# Shaping a minibinder for a Ras-GEF domain-containing protein

How does a small helical protein grip a surface where greasy side chains lie among charges of both signs? It must cover the nonpolar groups without stranding the polar ones. That is the problem at this site on the N-terminal Ras-GEF domain-containing protein of *Streptococcus suis*.

Target sequence: MNNIQNNYLKNLGRNIRKQMREKGLTVYDFGSGERMVDKSTISRIINSKENLSRNKLDIFIETLVLKNSFCLYFHNNFFCYELIESTLELIEREKTSCLYKILAKLLREKYVDFSMLDTYSLVRIYFVNNRDTMTNNLQHFMKESLTTTMSSFEVAKLYEKWIEDYLRNN

Starting binder, 79 residues: METKEELKKRLKRIAKKVRKEVRKIGEKHPDSDKKLREEAFEYFKKQYKKAKTKEEKKVVAVAVFSEVDKIIRERLEKE

The two are predicted to dock like this:
């Protein structure tokens, strides 16, 4: 699992905890009877230490009172904004990575008139001005690409593919 | 010649002025994040040219776009 995928899972877990707090739910509320998911498993999934497998996906969707897996994995615009922001910040910090080189080239080409700014500042400008476009593109891509049975680790890989393709082509 | 303390104080004044102006732009466009971004970017371009040092230019960029982001997040949380 690479840093982009782990960053997605971290944001997913944070958002699940947020929804649990808002709804008065705990790790004990996932399933019932024979369908009960052990609290330590819920905790490991939320903390990005265990895959949210296909056989637990429906329990999460039901417990959090969501429409479908898309609403679980990409919740709302606020979630997507935070996810994208943290992703761009992560790429900017990893200055030897291939994705950094792609991002840095994009930023310098797009902001040629602001040559005295460092890449950190340019990422801030880029995010603020492109976050809605990026969010809409991500949501459209995921609505077409997610299947009803995808695990959280599979979604994290799909997210990484999306960000790489987006930065190469935009 | 400006001391380190005088520079810090001047940069704070620049940041405060810039954030206040971005808030005014937000008030002009309460229903359009797009118009806020566009006008804030034009304001940023003017302040970037006006700023003479890398430090001032960075402060201007950070202040403008962090304040734009803050306004948009506040609008989103109210929805």
């Amino acid at each position: 699992m690479n840093n982009i995928q782990n960053n997605y899972l971290k944001n997913l877990g944070r958002n699940i905890r947020k929804q649990m707090r808002e709804k008065g739910l705990t790790v004990y509320d996932f399933g019932s009877g024979e369908r009960m998911v052990d609290k330590s498993t819920i905790s490991r999934i939320i903390n990005s230490k265990e895959n949210l497998s296909r056989n637990k996906l429906d329990i999460f969707i039901e417990t959090l009172v969501l429409k479908n897996s898309f609403c679980l994995y990409f919740h709302n615009n606020f979630f997507c904004y935070e996810l994208i922001e943290s992703t761009l910040e992560l790429i900017e910090r990893e200055k030897t990575s291939c994705l950094y080189k792609i991002l840095a080239k994009l930023l310098r080409e797009k902001y040629v008139d602001f040559s005295m700014l460092d890449t950190y500042s340019l990422v801030r400008i880029y995010f603020v001005n492109n976050r809605d476009t990026m969010t809409n593109n991500l949501q459209h891509f995921m609505k077409e690409s997610l299947t009803t049975t995808m695990s959280s680790f599979e979604v994290a890989k799909l997210y990484e593919k999306w960000i790489e393709d987006y930065l190469r082509n935009n | 010649m400006e001391t380190k303390e005088e520079l810090k104080k001047r940069l704070k004044r620049i940041a405060k002025k810039v954030r206040k102006e971005v808030r005014k732009i937000g008030e002009k466009h309460p229903d359009s994040d797009k118009k806020l971004r566009e006008e804030a970017f034009e304001y940023f371009k003017k302040q970037y040219k006006k700023a003479k040092t890398k430090e001032e230019k960075k402060v201007v960029a950070v202040a403008v776009f962090s304040e734009v982001d803050k306004i948009i997040r506040e609008r989103l949380e109210k929805e």

Every structure here, and every verdict on whether binding rises, falls or holds, is computed rather than measured. Mutations are always in the binder, and each mutant is built on and compared with the best design so far.

## The target's loop and neighboring helices

What does F44Y/Y48W do? Binder F44 rests on target F114 and I125, while Y48 lies against target F114 and L117 and hydrogen-bonds to the backbone of S115 and M116. The mutant comes out far behind in the prediction, with no reliable binding arrangement. An added hydroxyl and a larger ring may fit this patch badly, but their effects cannot be separated.

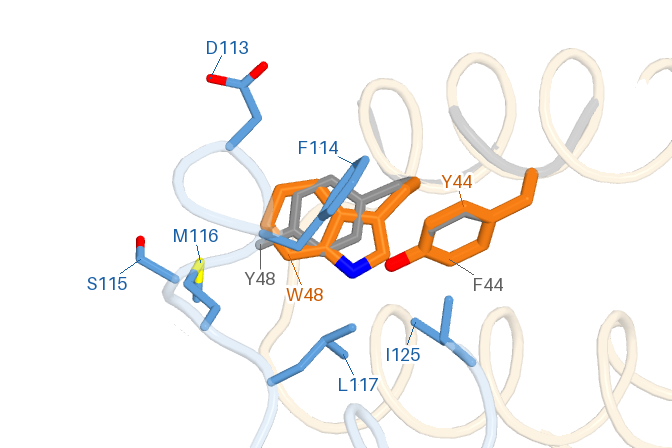
Y48W and F44Y, laid onto the earlier design's pose near target F114, L117 and I125, with old side chains gray, new ones orange and target residues blue. Throughout, dashed lines are the polar contacts of just the one model drawn; only those that persist from model to model count as bonds in the text.

How about R37F/D69L? Binder R37 hydrogen-bonds to the backbone of target V128 and pairs with D132; binder D69 pairs with target R131 but sits near the like-charged E85. This is a much poorer predicted binder. Both replacements touch target V128, and L69 also reaches F127, yet binder V68 loses V128. Perhaps leucine is too bulky here and shifts the helix.

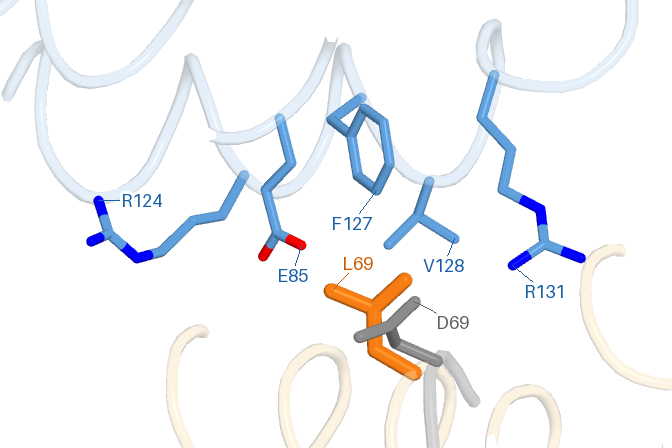
D69L beside target E85, F127, V128 and R131.

What follows from R37N/Y48V/I72A? Besides R37 and Y48, with their backbone hydrogen bonds, this replaces I72, which leans on target R131. Predicted binding falls steeply. N37 and A72 hardly reach the target, and V48 keeps only target F114. The shorter side chains probably give up too much contact, including tyrosine's hold on the loop.

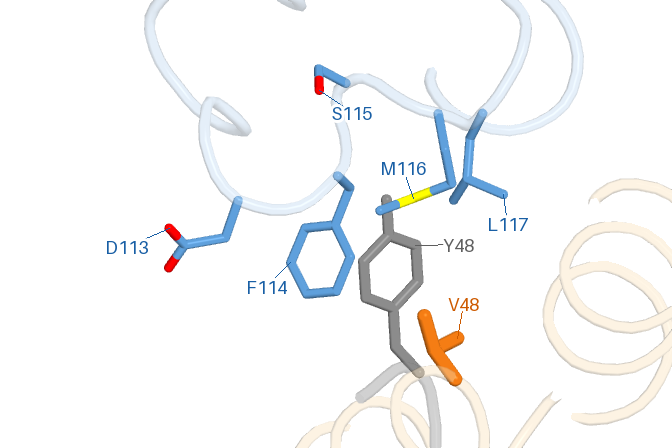
Y48V beside the target loop from D113 to L117.

Where does F44L/R73L/L76R land? F44 covers target F114 and I125, R73 forms salt bridges with target E82 and E85, and L76 meets target F78 and Y81. It lands far behind, and the model cannot place it with confidence. Losing a ring, removing salt bridges and setting a charge against aromatics could each contribute.

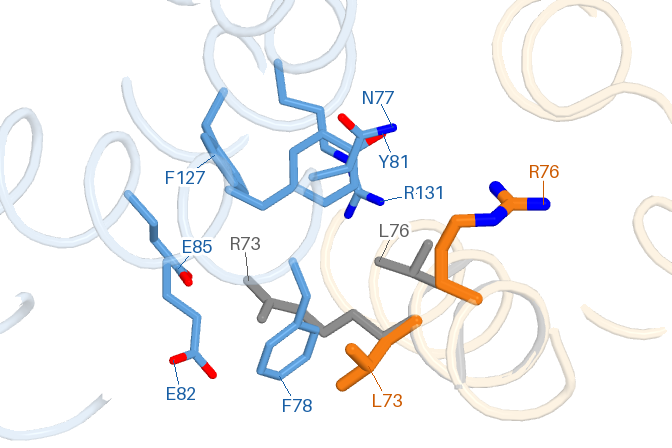
R73L and L76R, laid onto the earlier design's pose near target F78, Y81, E82 and E85.

And F44I/F65P/D69S? Binder F65 covers target I125 and V128, sharing I125 with F44, while D69 pairs with target R131. The prediction is much worse, with no trustworthy complex. Both rings are gone, and proline, which lacks a backbone NH, may also disrupt the binder's third helix.

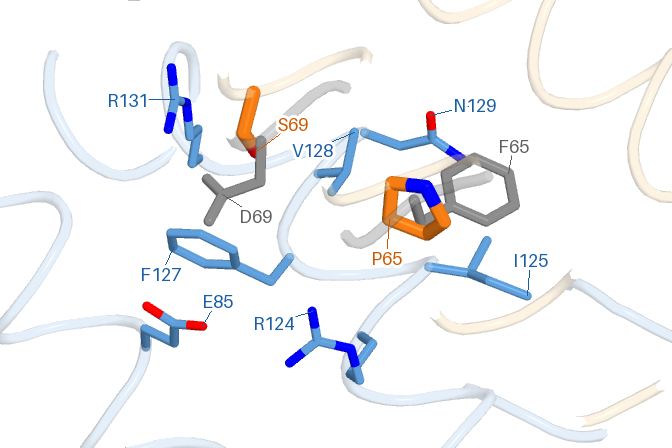
D69S and F65P near target I125, V128 and R131.

What happens with F41W/K57N/E77H? F41 touches target Y111, F114 and I125, K57 lies on target M116, and E77 grazes target F78. The mutant is a far poorer predicted binder. W41 keeps the same partners, H77 settles against F78, and N57 only brushes M116 and L117. These contacts do not explain so large a drop.

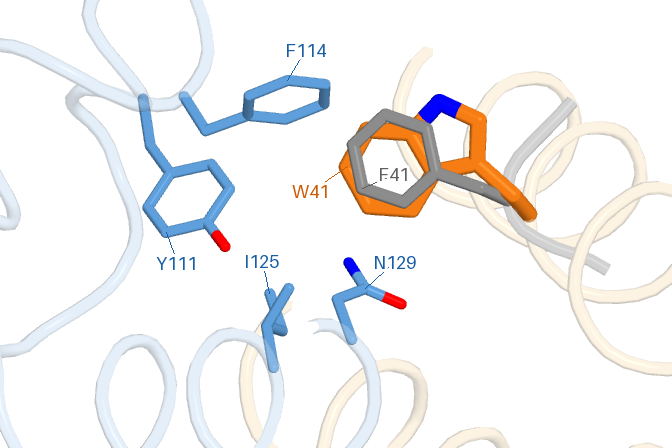
F41W among target Y111, F114, I125 and N129.

How does Y48R/K57L/F65S fare? Y48 and K57 both meet the target loop at M116, and F65 covers target I125 and V128. It trails badly in the prediction and finds no dependable pose. Replacing two aromatic rings with polar groups likely leaves the target's greasy surface uncovered.

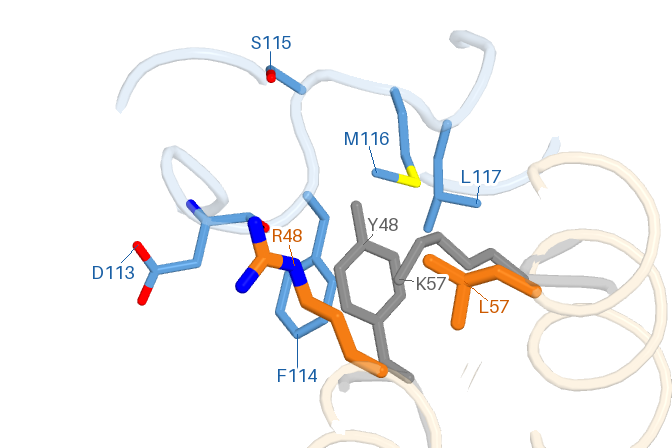
Y48R and K57L beside target F114, M116 and L117.

What of F44L/F65W, which changes the two phenylalanines on target I125? It too comes out far behind, without a credible docked structure. Both replacements are hydrophobic, which suggests that shape matters as well as greasiness, though either could be responsible.

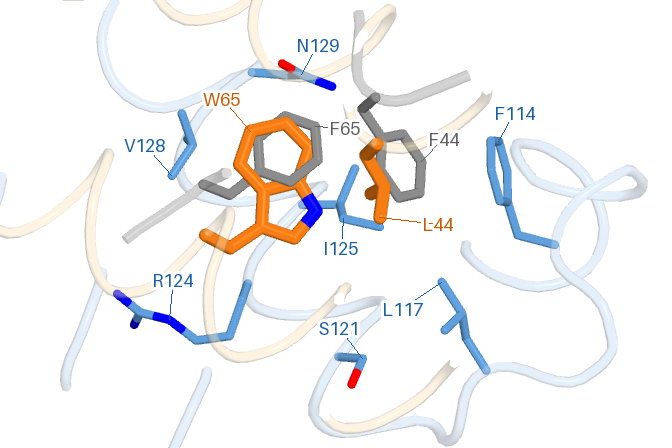
F65W and F44L near target F114, I125 and V128.

## Around target M116, D118 and R124

What does K57A/K58N bring? K57 lies along target M116, and K58 forms a salt bridge with target D118. This mutant is a better predicted binder and becomes the best design so far. A57 still touches M116. N58 hydrogen-bonds to the backbone of target M116 and D118 and to S121, and rests against L117, while binder Y48 gains packing against M116. A short amide may suit the loop's exposed backbone, although alanine could share the credit.

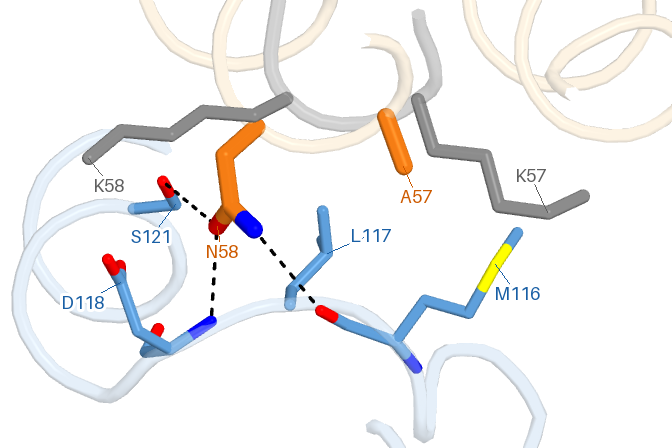
K58N and K57A beside target M116, L117, D118 and S121.

Does S66G/K78A move the prediction? Binder S66 just grazes target R124, and binder K78 has no lasting partner. The result is about level, so the pair is not kept. Neither new residue holds a steady contact, consistent with positions that contribute little to the interface.

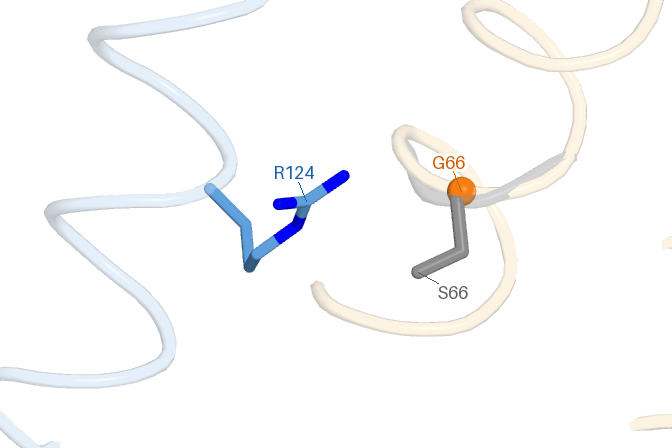
S66G near target R124.

What about F44I/A57L, with F44 on target F114 and I125 and A57 on target M116? Predicted binding drops sharply, and the placement is uncertain. Every mutant so far that replaces F44 has fared this way, which points toward the lost ring, though leucine might also crowd M116.

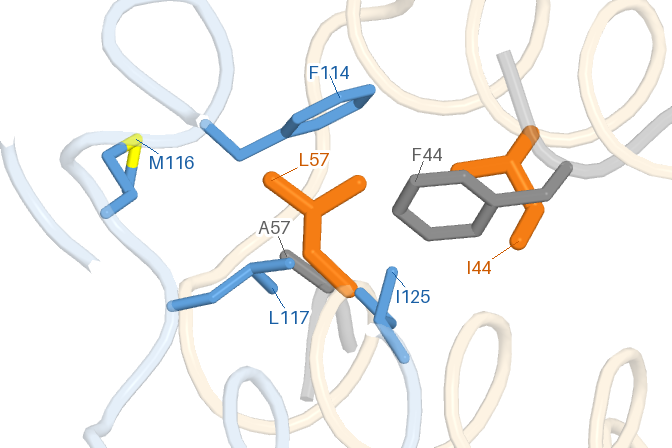
F44I and A57L near target F114, M116 and I125.

## The charged rim and the aromatic center

How does R37F/R73E compare? R37 now touches target V128 and pairs with D132; R73 touches target F78 and pairs with E82 and E85. The prediction hardly changes, and the mutant is set aside. F37 lies on target V128 and N129, while E73 keeps F78 but faces the like-charged E85. Those salt bridges seem dispensable, perhaps because both arginines also sat near the positive target R131. The result also casts suspicion on D69L in the earlier R37F/D69L.

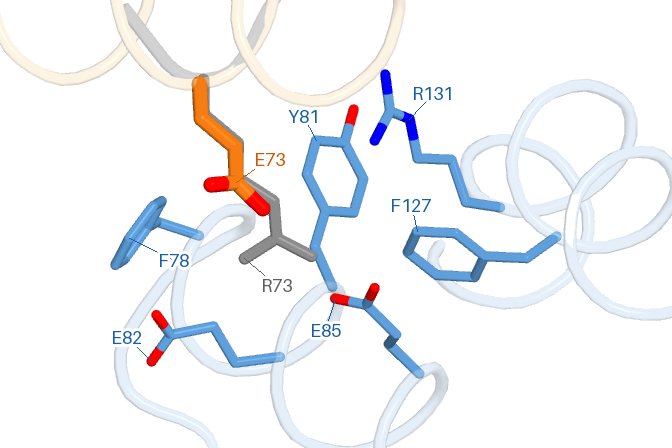
R73E near target F78, E82, E85 and R131.

What comes of N58K/D69S? N58 holds its hydrogen bonds to the target loop, and D69 now pairs with target R124 and R131. It roughly ties in the prediction and is not adopted. K58 restores the salt bridge to target D118, and S69 hydrogen-bonds to target Y81 and E85. A loss at one position may offset a gain at the other, or both may be neutral.

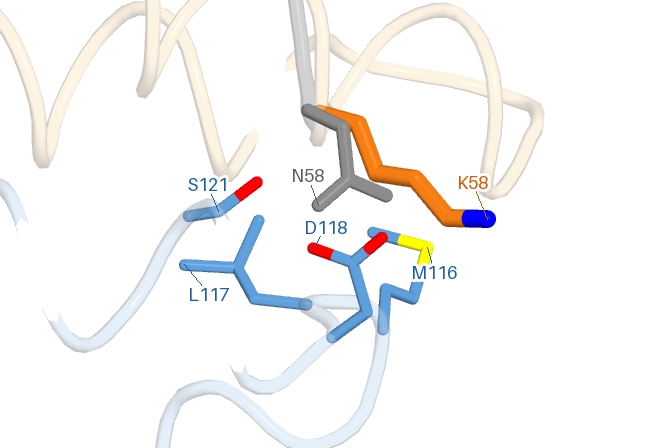
N58K beside target L117, D118 and S121.

And N58K/D69S/I72E, which also replaces the isoleucine on target R131? Again predicted binding is about unchanged, and the best design so far stands. K58 pairs with target D118, S69 makes only glancing contacts, and E72 and binder D33 both pair with target R131. Comparing this with the previous mutant isolates I72E: the extra charge pairing brings no evident benefit, possibly because it costs the groups some of their water.

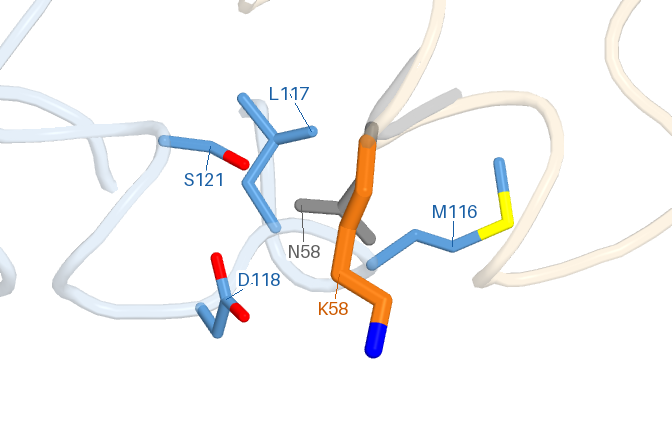
N58K near target M116, L117 and D118.

Where does F44I/Y48K/F65M stand? These three rings cover target F114, M116, L117, R124, I125 and V128. The mutant is a much poorer predicted binder. M65 keeps its partners, but I44 scarcely reaches target F114, and K48 loses L117 and trades its hydrogen bonds for bonding to the backbone of target D113. Thinner packing at 44 and 48 is the likeliest cause.

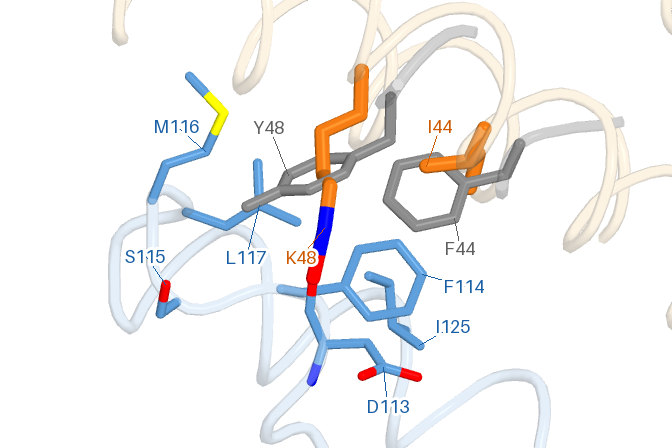
Y48K and F44I near target D113, F114, M116 and I125.

What does R37I/D69A/L76A do? R37 pairs with target D132 but lies near R131, D69 pairs with target R124 and R131 but lies near E85, and L76 meets target F78 and Y81. It comes out ahead in the prediction and is kept. I37 rests on target V128, A69 on F127, and A76 still on F78 and Y81. Binder D33 gains a salt bridge to target R131, and V62 reaches R124. Less crowding and fewer like-charge encounters may let the helices settle, but no single mutation can be credited.

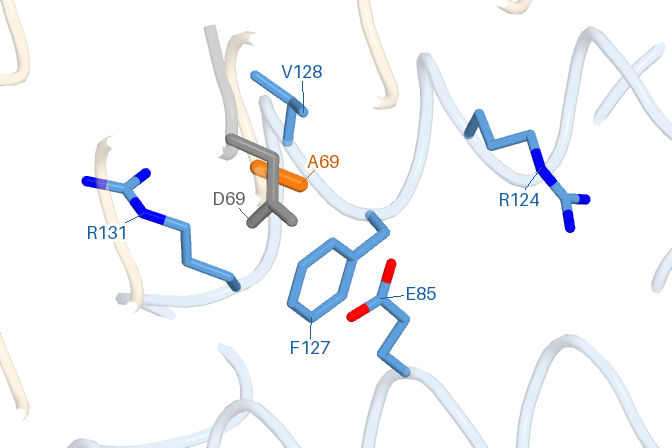
D69A among target E85, R124, F127, V128 and R131.

## What this target wants

The best design overall carries R37I/K57A/K58N/D69A/L76A. It is a far better predicted binder than the start, with a confidently modelled interface.

Final binder: METKEELKKRLKRIAKKVRKEVRKIGEKHPDSDKKLIEEAFEYFKKQYKKAKTKEEANVVAVAVFSEVAKIIRERAEKE

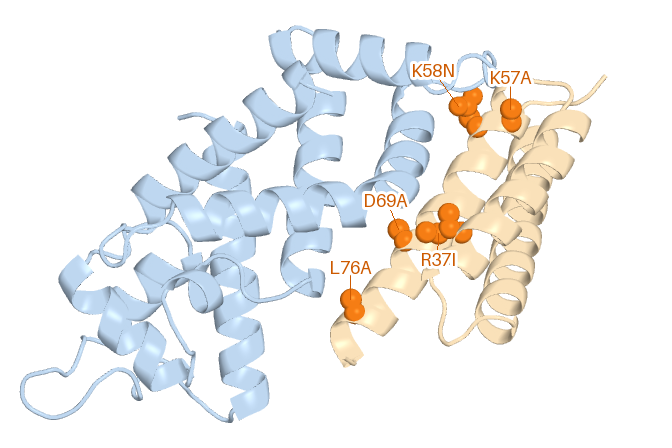
The whole final complex, with the target pale blue, the binder pale orange and side chains that differ from the start as orange spheres.

The predictions favor an aromatic center: binder F44 on target F114, L117 and I125, Y48 packing on the loop and bonding to its backbone, and F65 on target R124, I125 and V128. Every mutant that altered these rings, or F41, fell far behind, though always with accompanying mutations.

Around that center, they favor compact side chains: alanine at binder 57 against target M116, asparagine at 58 for the loop backbone and S121, isoleucine at 37 on V128, and alanines at 69 and 76 against the target's aromatics. Salt bridges at the rim appear negotiable. The changes to avoid are resizing the central rings or making them polar, putting proline in the helix and, more tentatively, placing leucine at binder 57 or 69.